The target is a YdhG-like domain-containing protein: MENSIINPLQHYYEKQETATRECLLALKSIVLSVDENIVYKRKYQIPFFCYNELNLGFLWVHRKKIIVGFVEDKRFSSFNVERKKHSITTLEVNPLDDIPVDEIKQAFRQLITKYKH

The starting binder is a nanobody (VHH): EVQLVESGGGLVKPGGSLRLSCAASGFTVSDNPMFWFRQAPGKEREFVSAIMFWGATDYADSVKGRFTISRDNAKNSLYLQMNSLRAEDTAVYYCVTEIDIGGENVEYWGQGTLVTVSS

Predicted complex (target, then binder):
Amino acid sequence: MENSIINPLQHYYEKQETATRECLLALKSIVLSVDENIVYKRKYQIPFFCYNELNLGFLWVHRKKIIVGFVEDKRFSSFNVERKKHSITTLEVNPLDDIPVDEIKQAFRQLITKYKH
Amino acid sequence: EVQLVESGGGLVKPGGSLRLSCAASGFTVSDNPMFWFRQAPGKEREFVSAIMFWGATDYADSVKGRFTISRDNAKNSLYLQMNSLRAEDTAVYYCVTEIDIGGENVEYWGQGTLVTVSS
């Protein structure tokens, strides 16, 4: 789903060194391949992934590395509206190293399984 | 309705300090990212600092080591501690958030507070 006609994510990628930009684009493809219902958009000034309006993950360039964020959006798990936390874990990817594709896919599949309940 | 109200701007000498505040209502600060942006006369708005809903902080290179972003979840407020101020820090400072409404990210901006760094 489009978040904007003018695409601020183009600038986010264009400002990166080539290796980082290529790695970001590869990571985007990897995450989108996990489930057809994953929505990719600019959120919080960075590339973000959502599943059925729940936060799922993000890609954050920090100190020449890419931080892959795995977000458990706890709004899915309770009719108690007082649950307000996200649980976040991260994986650091060096753009010059191999991407741990299976580890990343598995982590996102596990999150999506929780959201389906 | 979402409201962001900045305060704490003023005139300060180079090397001085100011603390900006942003009182938020209509949403929960700890559930959303909070940002400071600034705009100097005749220039485009520029990113100053962020605190993400998971607690990670980020800063523009020009302010690293001098500025500190923080939030007080009990008061639903955002702060920017500005130390070692320089003339180039003169700008209107804006408190900003992005809120997920029905799958759309909606940006909300405060009215701004003027910081002037001058002898």

The site spans strands and loops of the target. The nanobody's CDR1 rests on target Tyr44 and Gln45, CDR2 covers a largely aromatic patch of Tyr44, Phe58, Trp60, His86 and Ile88, and CDR3 meets the basic run Lys41, Arg42 and Lys43. Numbering is sequential along each chain, with no antibody scheme, and swaps always refer to the binder. All interfaces here are computer models, and binding effects are predicted from them rather than measured.

Trial 1 applies D58G+D100A to the starting sequence, the initial working design, and predicted binding is greatly reduced. The swaps remove binder Asp58's contact with target Trp60 and binder Asp100's salt bridge to target Lys43. No reliable binding pose emerges; the small replacements probably cannot reach those partners.

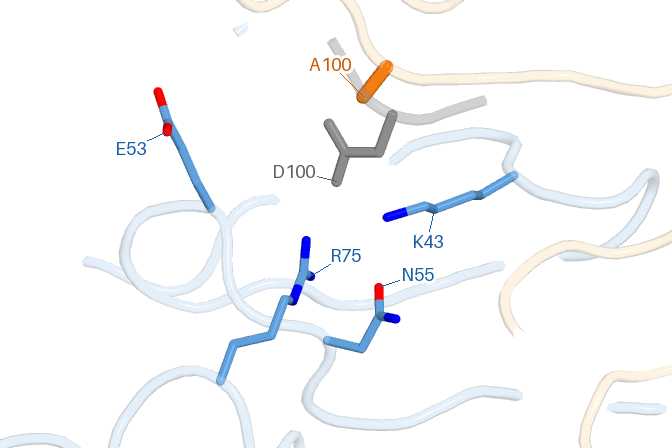
D100A is overlaid on the earlier pose, with the old side chain gray, the new one orange, and target Lys43, Glu53, Asn55 and Arg75 blue. In every panel, a dashed line is a polar contact in that particular model; only those that persist from model to model count as bonds in the text.

In trial 2, E98L+G103N is predicted to impair binding. Binder Glu98 hydrogen-bonds to target Gln45 and the Tyr44 backbone, while the backbone of binder Gly103 bonds to target Lys41. The variant's placement is uncertain, but a leucine side chain cannot supply glutamate's hydrogen bonds.

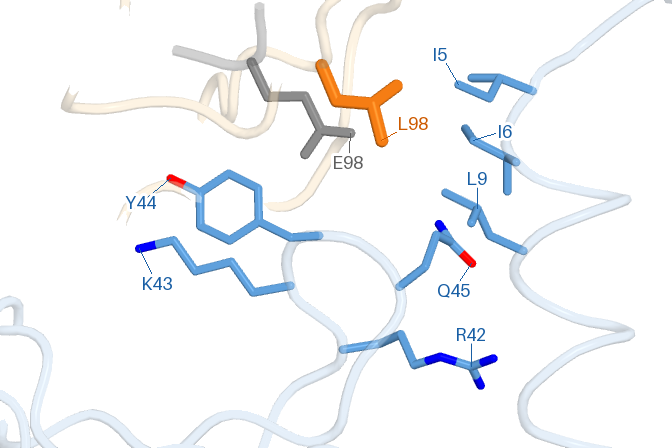
E98L is shown near target Lys43, Tyr44 and Gln45.

For trial 3, M52K+N105D, the predicted effect is strongly negative. Binder Met52 grazes target Tyr44, and binder Asn105 lies against target Lys43. The new contacts cannot be modelled reliably, though a charged lysine beside the aromatic patch may be costly.

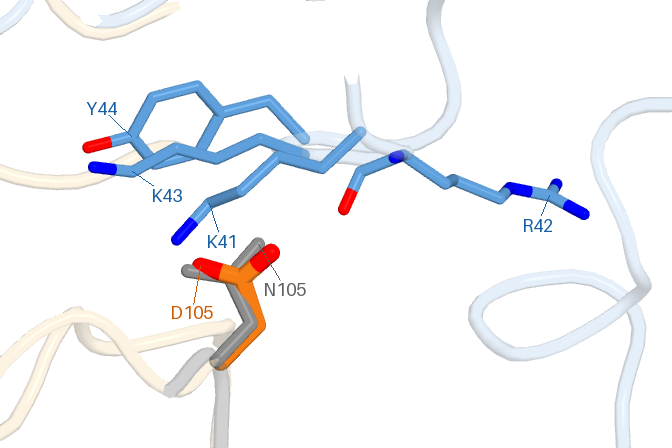
N105D appears with target Lys41, Arg42, Lys43 and Tyr44.

Trial 4, F53P+W54Y, is expected to hurt badly. In CDR2, Phe53 sits against target Tyr44, His86 and Ile88, and binder Trp54 against target Phe58 and Ile88. The variant has no dependable pose. Lost aromatic surface or a loop bent by proline could be responsible.

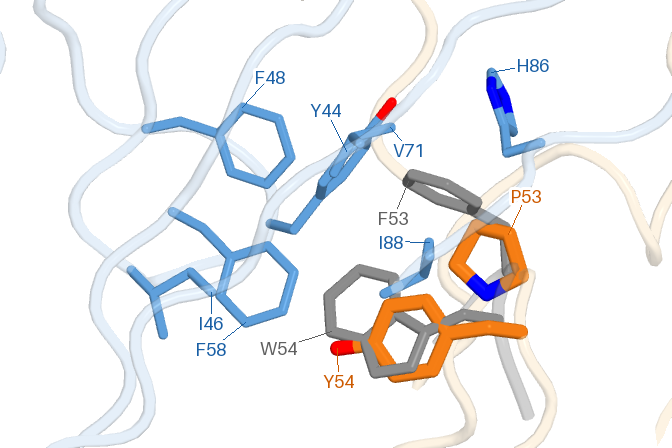
F53P+W54Y is overlaid on the earlier pose near target Tyr44, Phe58, His86 and Ile88.

With M52F+N105D in trial 5, predicted binding is improved. Binder Phe52 reaches target Trp60, and binder Asp105 forms salt bridges with target Lys41 and Lys43, although binder Glu98 loses its bond to target Gln45. The variant differs from trial 3 only at position 52, so phenylalanine suits this spot far better than lysine, probably through aromatic packing. Both swaps enter the working design.

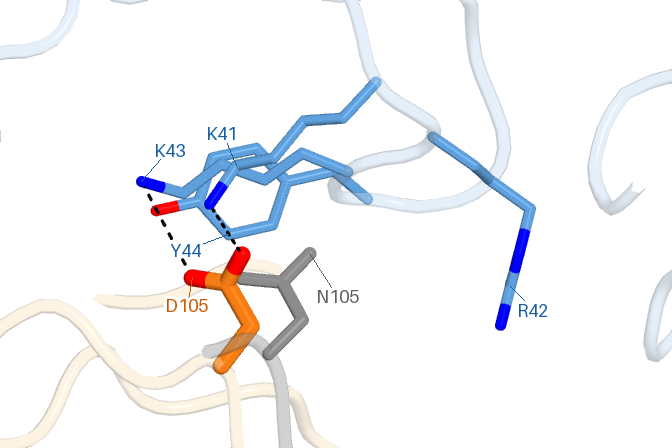
N105D is drawn beside target Lys41, Arg42, Lys43 and Tyr44.

Trial 6 makes F35I+G102D, and predicted binding is reduced. In CDR1, Phe35 presses against target Tyr44 and Gln45, whereas isoleucine only brushes Gln45. Binder position 102 stays at the fringe of target Glu53. Lost ring packing is a likely cause, though repulsion between the acids may contribute.

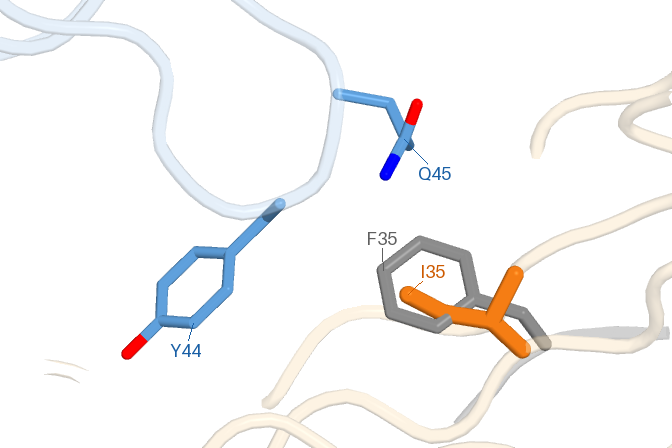
F35I is shown with target Tyr44 and Gln45.

F53I+D100W, in trial 7, is predicted to impair binding severely. It removes the binder's Phe53 ring from the aromatic patch, along with Asp100, which now forms salt bridges with target Lys43 and Arg75. Either loss could matter, and the variant cannot be placed with confidence.

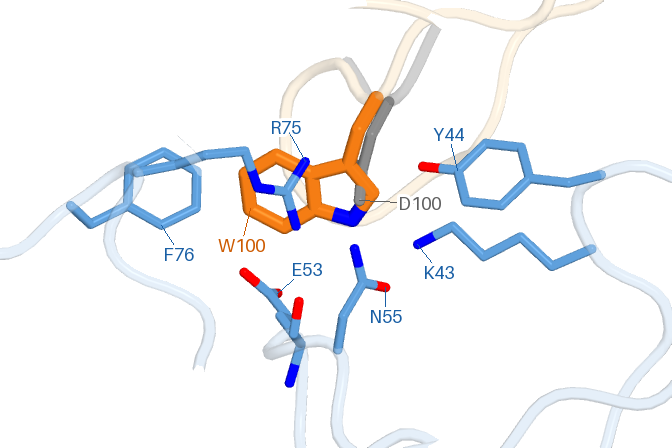
D100W is overlaid on the earlier pose near target Lys43, Glu53 and Arg75.

Trial 8, G102N+G103H, leaves predicted binding essentially unchanged. Both CDR3 glycines only skim target Glu53. Binder His103 now lies against it and hydrogen-bonds to it, while binder Asn102 finds no lasting partner. The added contact brings no clear net gain.

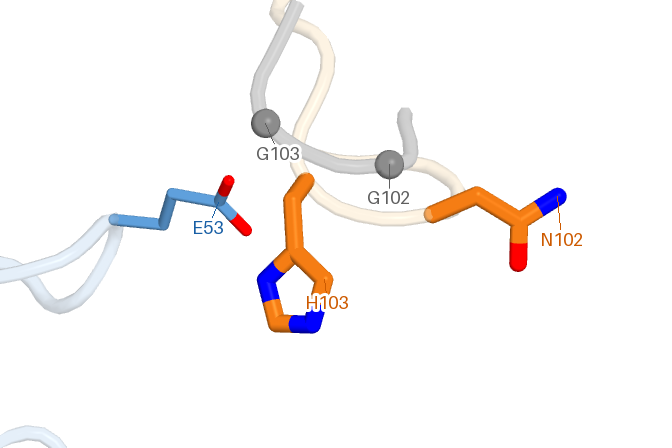
G102N+G103H appears beside target Glu53.

Trial 9 tests G103N alone, and the predicted effect is about neutral. The asparagine leans on target Glu53, and binder Asp100 shifts its packing from target Arg75 to Lys43. This tolerance points to E98L as the problem in trial 2, although the background differs.

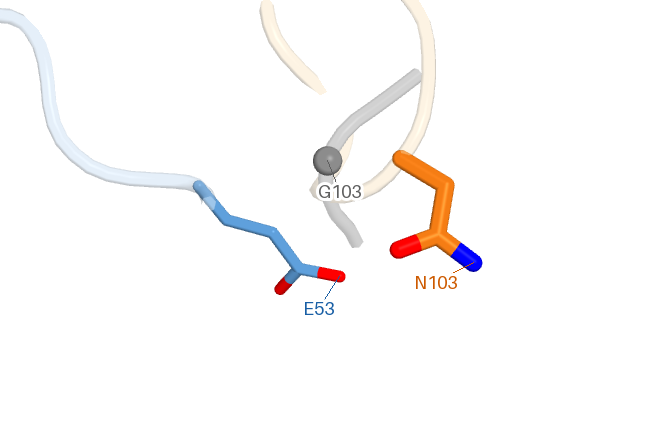
G103N is drawn with target Glu53.

After E98D+D105S in trial 10, predicted binding is roughly unchanged. Binder Asp98 keeps the bond to the target's Tyr44 backbone. Binder Ser105 still touches target Lys43 but gives up the salt bridges. New hydrogen bonds may compensate, from the binder's Gly103 backbone to target Lys41 and from binder Glu107 to target Gln45. The working design remains that of trial 5.

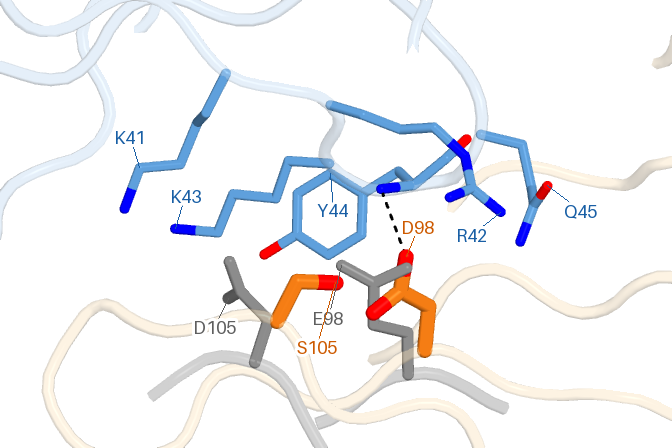
E98D+D105S is shown with target Lys41, Lys43, Tyr44 and Gln45.

Trial 11, W54M+E107K, has a strongly negative predicted effect. Binder Trp54 covers target Ile46, Phe58 and Ile88, while binder Glu107 hardly reaches target Gln45. Losing the broad indole ring is a plausible cause, but without a trustworthy pose the charge reversal cannot be excluded.

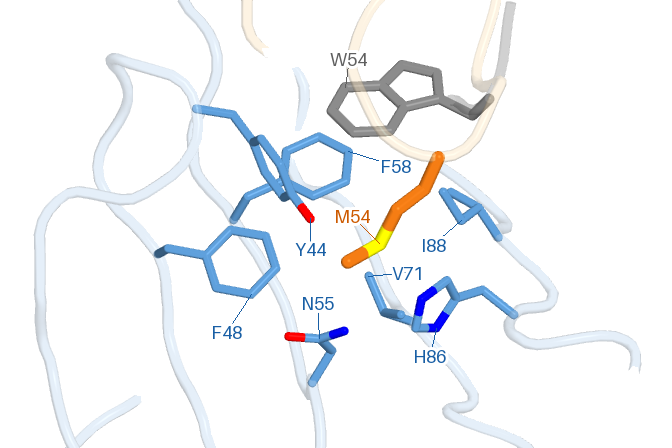
W54M appears among target Phe48, Phe58 and Ile88.

In trial 12, W54Y+D100G sharply reduces predicted binding. Tyrosine offers the hydrophobic patch a smaller ring, and glycine cannot keep the salt bridges to target Lys43 and Arg75. The pose is uncertain, and the two effects cannot be separated.

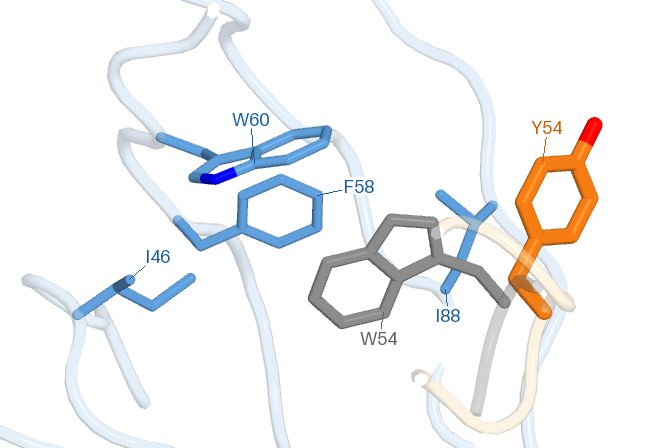
W54Y is overlaid on the earlier pose near target Ile46, Phe58, Trp60 and Ile88.

Trial 13, D100Q+G103R, is expected to help. Binder Gln100 replaces the salt bridges to target Lys43 and Arg75 with hydrogen bonds and adds one to the target's Glu53 backbone, plausibly because an amide both donates and accepts. Binder Arg103 forms a salt bridge with target Glu53, which glycine scarcely reached. Neither swap is isolated, and both are carried forward.

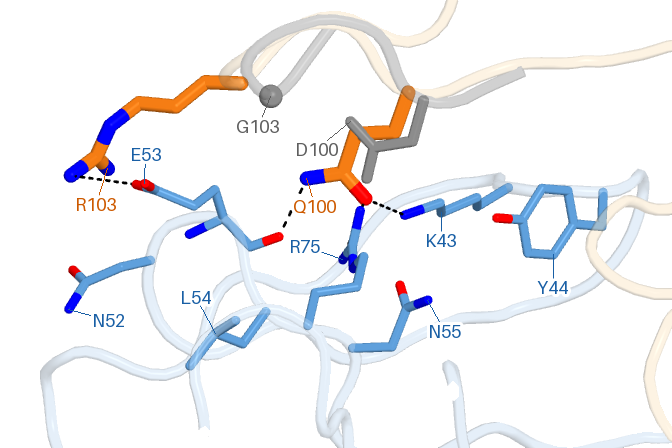
D100Q+G103R is drawn with target Lys43, Glu53 and Arg75.

Trial 14 introduces W54D+D58E, and predicted binding is greatly reduced. Binder Trp54 nestles among target Ile46, Phe48, Phe58 and Ile88, and binder Asp58 now hydrogen-bonds to target Trp60. No convincing pose results. A small acid probably suits that nonpolar surface poorly, and a longer one at 58 may misalign the bond.

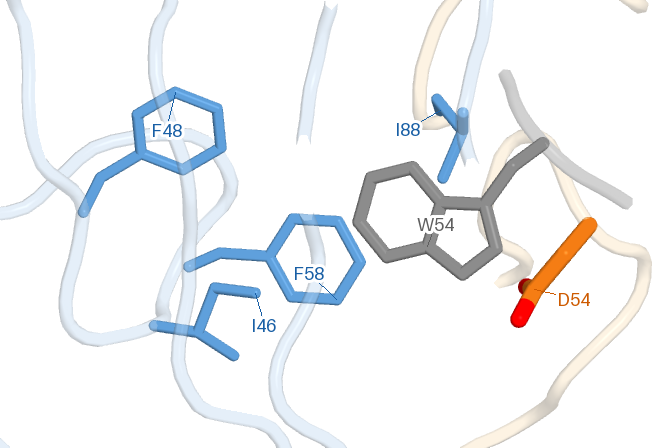
W54D is shown with target Ile46, Phe48, Phe58 and Ile88.

For D31S+F52M in trial 15, the predicted effect is negative. In CDR1, Asp31 rests on target Lys85, which serine only grazes. Binder Phe52 contacts target Tyr44 and Trp60, whereas methionine merely brushes Tyr44, and binder Asp58 loses its bond to Trp60. Thinner contact at either position could account for this.

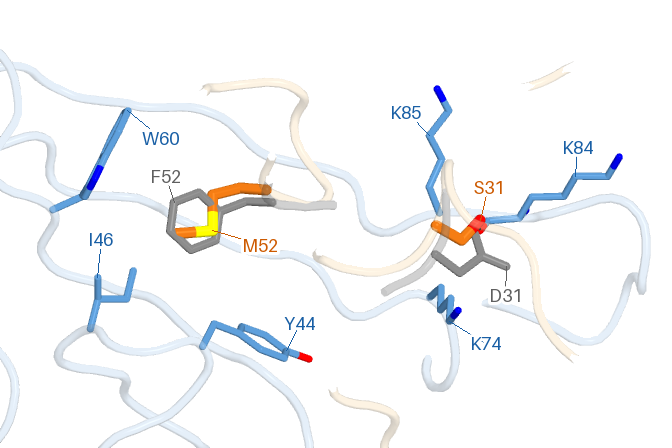
D31S+F52M appears with target Tyr44, Trp60 and Lys85.

Trial 16, P33T, is predicted to improve binding greatly. This CDR1 position lies against target Tyr44 before and after, while nearby binder Asp31 gains a salt bridge to target Lys85. Releasing proline's backbone constraint may let the loop settle better, though the contacts at 33 itself do not explain the gain. Thr33 joins the working design.

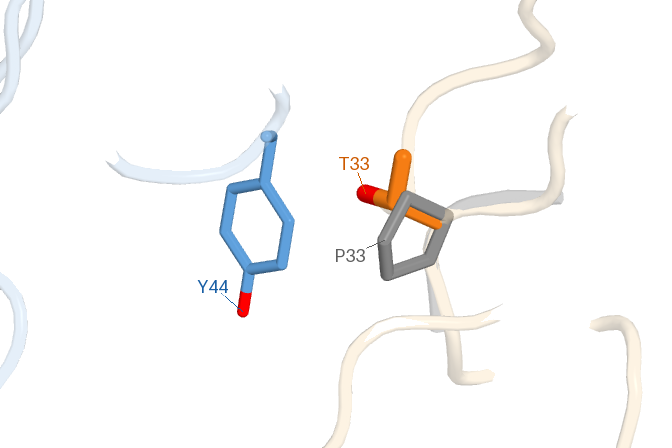
P33T is drawn beside target Tyr44.

In trial 17, F52M+W54F is expected to hurt considerably. Binder Phe52 spans target Tyr44, Ile46 and Trp60; methionine keeps only Ile46. Binder Phe54 retains target Phe58 and Ile88 and adds Trp60. Elsewhere, binder Asp31 loses its salt bridge, Asp58 its hydrogen bond, and framework Phe37 its contact with target Gln45, suggesting that the fit of CDR2 supports the wider interface.

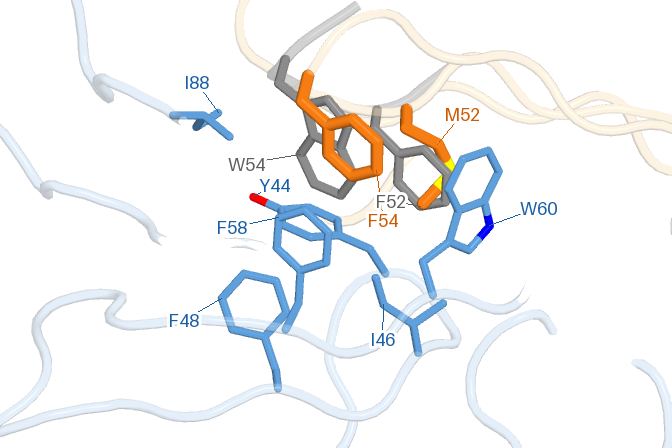
F52M+W54F is shown with target Tyr44, Ile46, Phe58, Trp60 and Ile88.

With D105P in trial 18, predicted binding is much reduced. The salt bridges to target Lys41 and Lys43 vanish, proline makes no stable contact, and binder Gln100 loses its bonds to target Glu53 and Arg75. Since serine is tolerated here in trial 10, distortion of CDR3 probably matters beyond the lost charge.

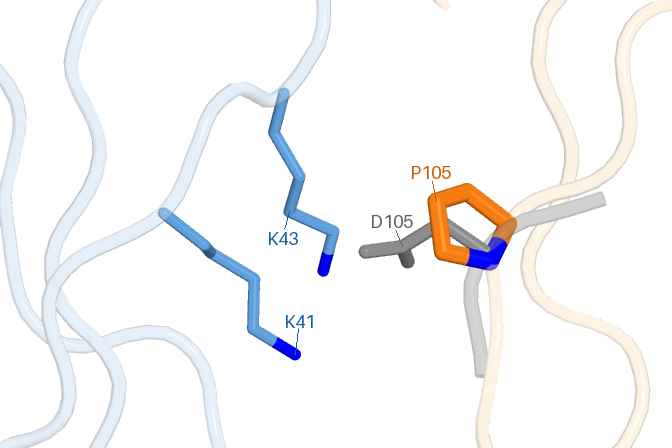
D105P appears beside target Lys41 and Lys43.

Trial 19, F52M+G102D, has a large negative predicted effect. Binder Met52 keeps target Trp60 but loses Tyr44 and Ile46, and binder Asp102 has no consistent partner. Binder Asp31's salt bridge and Phe37's contact disappear, while binder Arg45 and Trp54 pick up target Met1 and Trp60, respectively. Every variant that restores Met52 fares worse, which implicates the lost ring, although that swap never occurs alone.

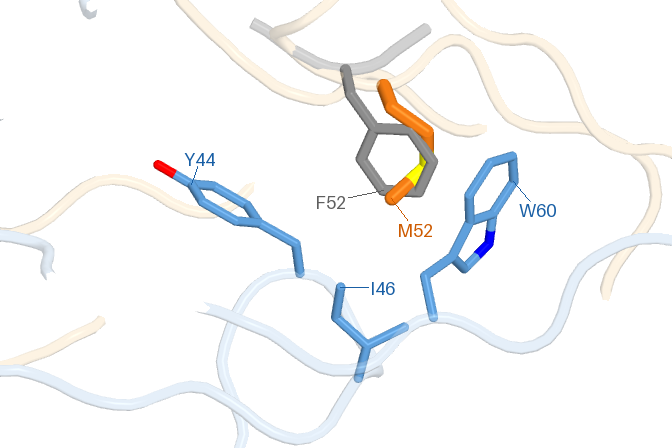
F52M is drawn with target Tyr44, Ile46 and Trp60.

The best design overall carries P33T+M52F+D100Q+G103R+N105D, with a confidently modelled interface and predicted binding greatly improved over the start: EVQLVESGGGLVKPGGSLRLSCAASGFTVSDNTMFWFRQAPGKEREFVSAIFFWGATDYADSVKGRFTISRDNAKNSLYLQMNSLRAEDTAVYYCVTEIQIGREDVEYWGQGTLVTVSS

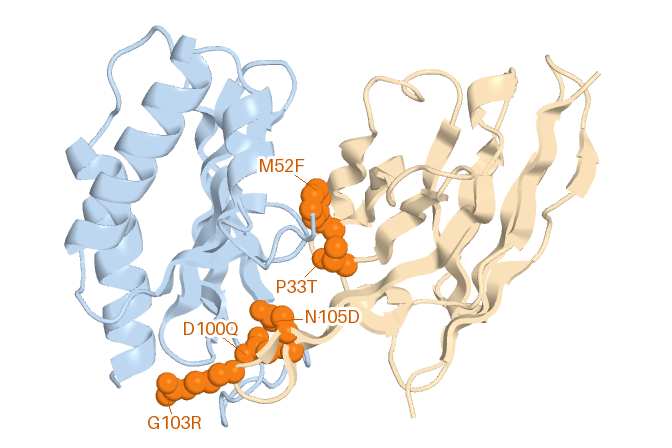
The whole final complex is shown with the target pale blue, the binder pale orange, and side chains that differ from the start as orange spheres.

Against this target, the predictions favor an aromatic core with polar partners around it. Binder Phe52, Phe53 and Trp54 cover the target surface formed by Tyr44, Ile46, Phe48, Phe58, Trp60, His86 and Ile88, with binder Asp58 hydrogen-bonding to Trp60. In CDR1, they favor Phe35 against target Tyr44 and Gln45, threonine over proline at 33, and Asp31 within reach of target Lys85.

In CDR3, the favored pattern is an acid at 98 for the target's Tyr44 backbone, glutamine at 100 together with arginine at 103 for target Lys43, Arg75 and Glu53, and a small polar residue such as aspartate at 105 facing target Lys41 and Lys43. Position 103 accepts varied side chains, while position 102 shows no benefit from replacing glycine.

The predictions argue most directly against proline at binder position 105 and lysine at 52. On the evidence of paired swaps, they also disfavor removing the rings at 35, 52 or 53, replacing Trp54 even with another aromatic, changing Asp58, and putting nonpolar residues at 98 or 100.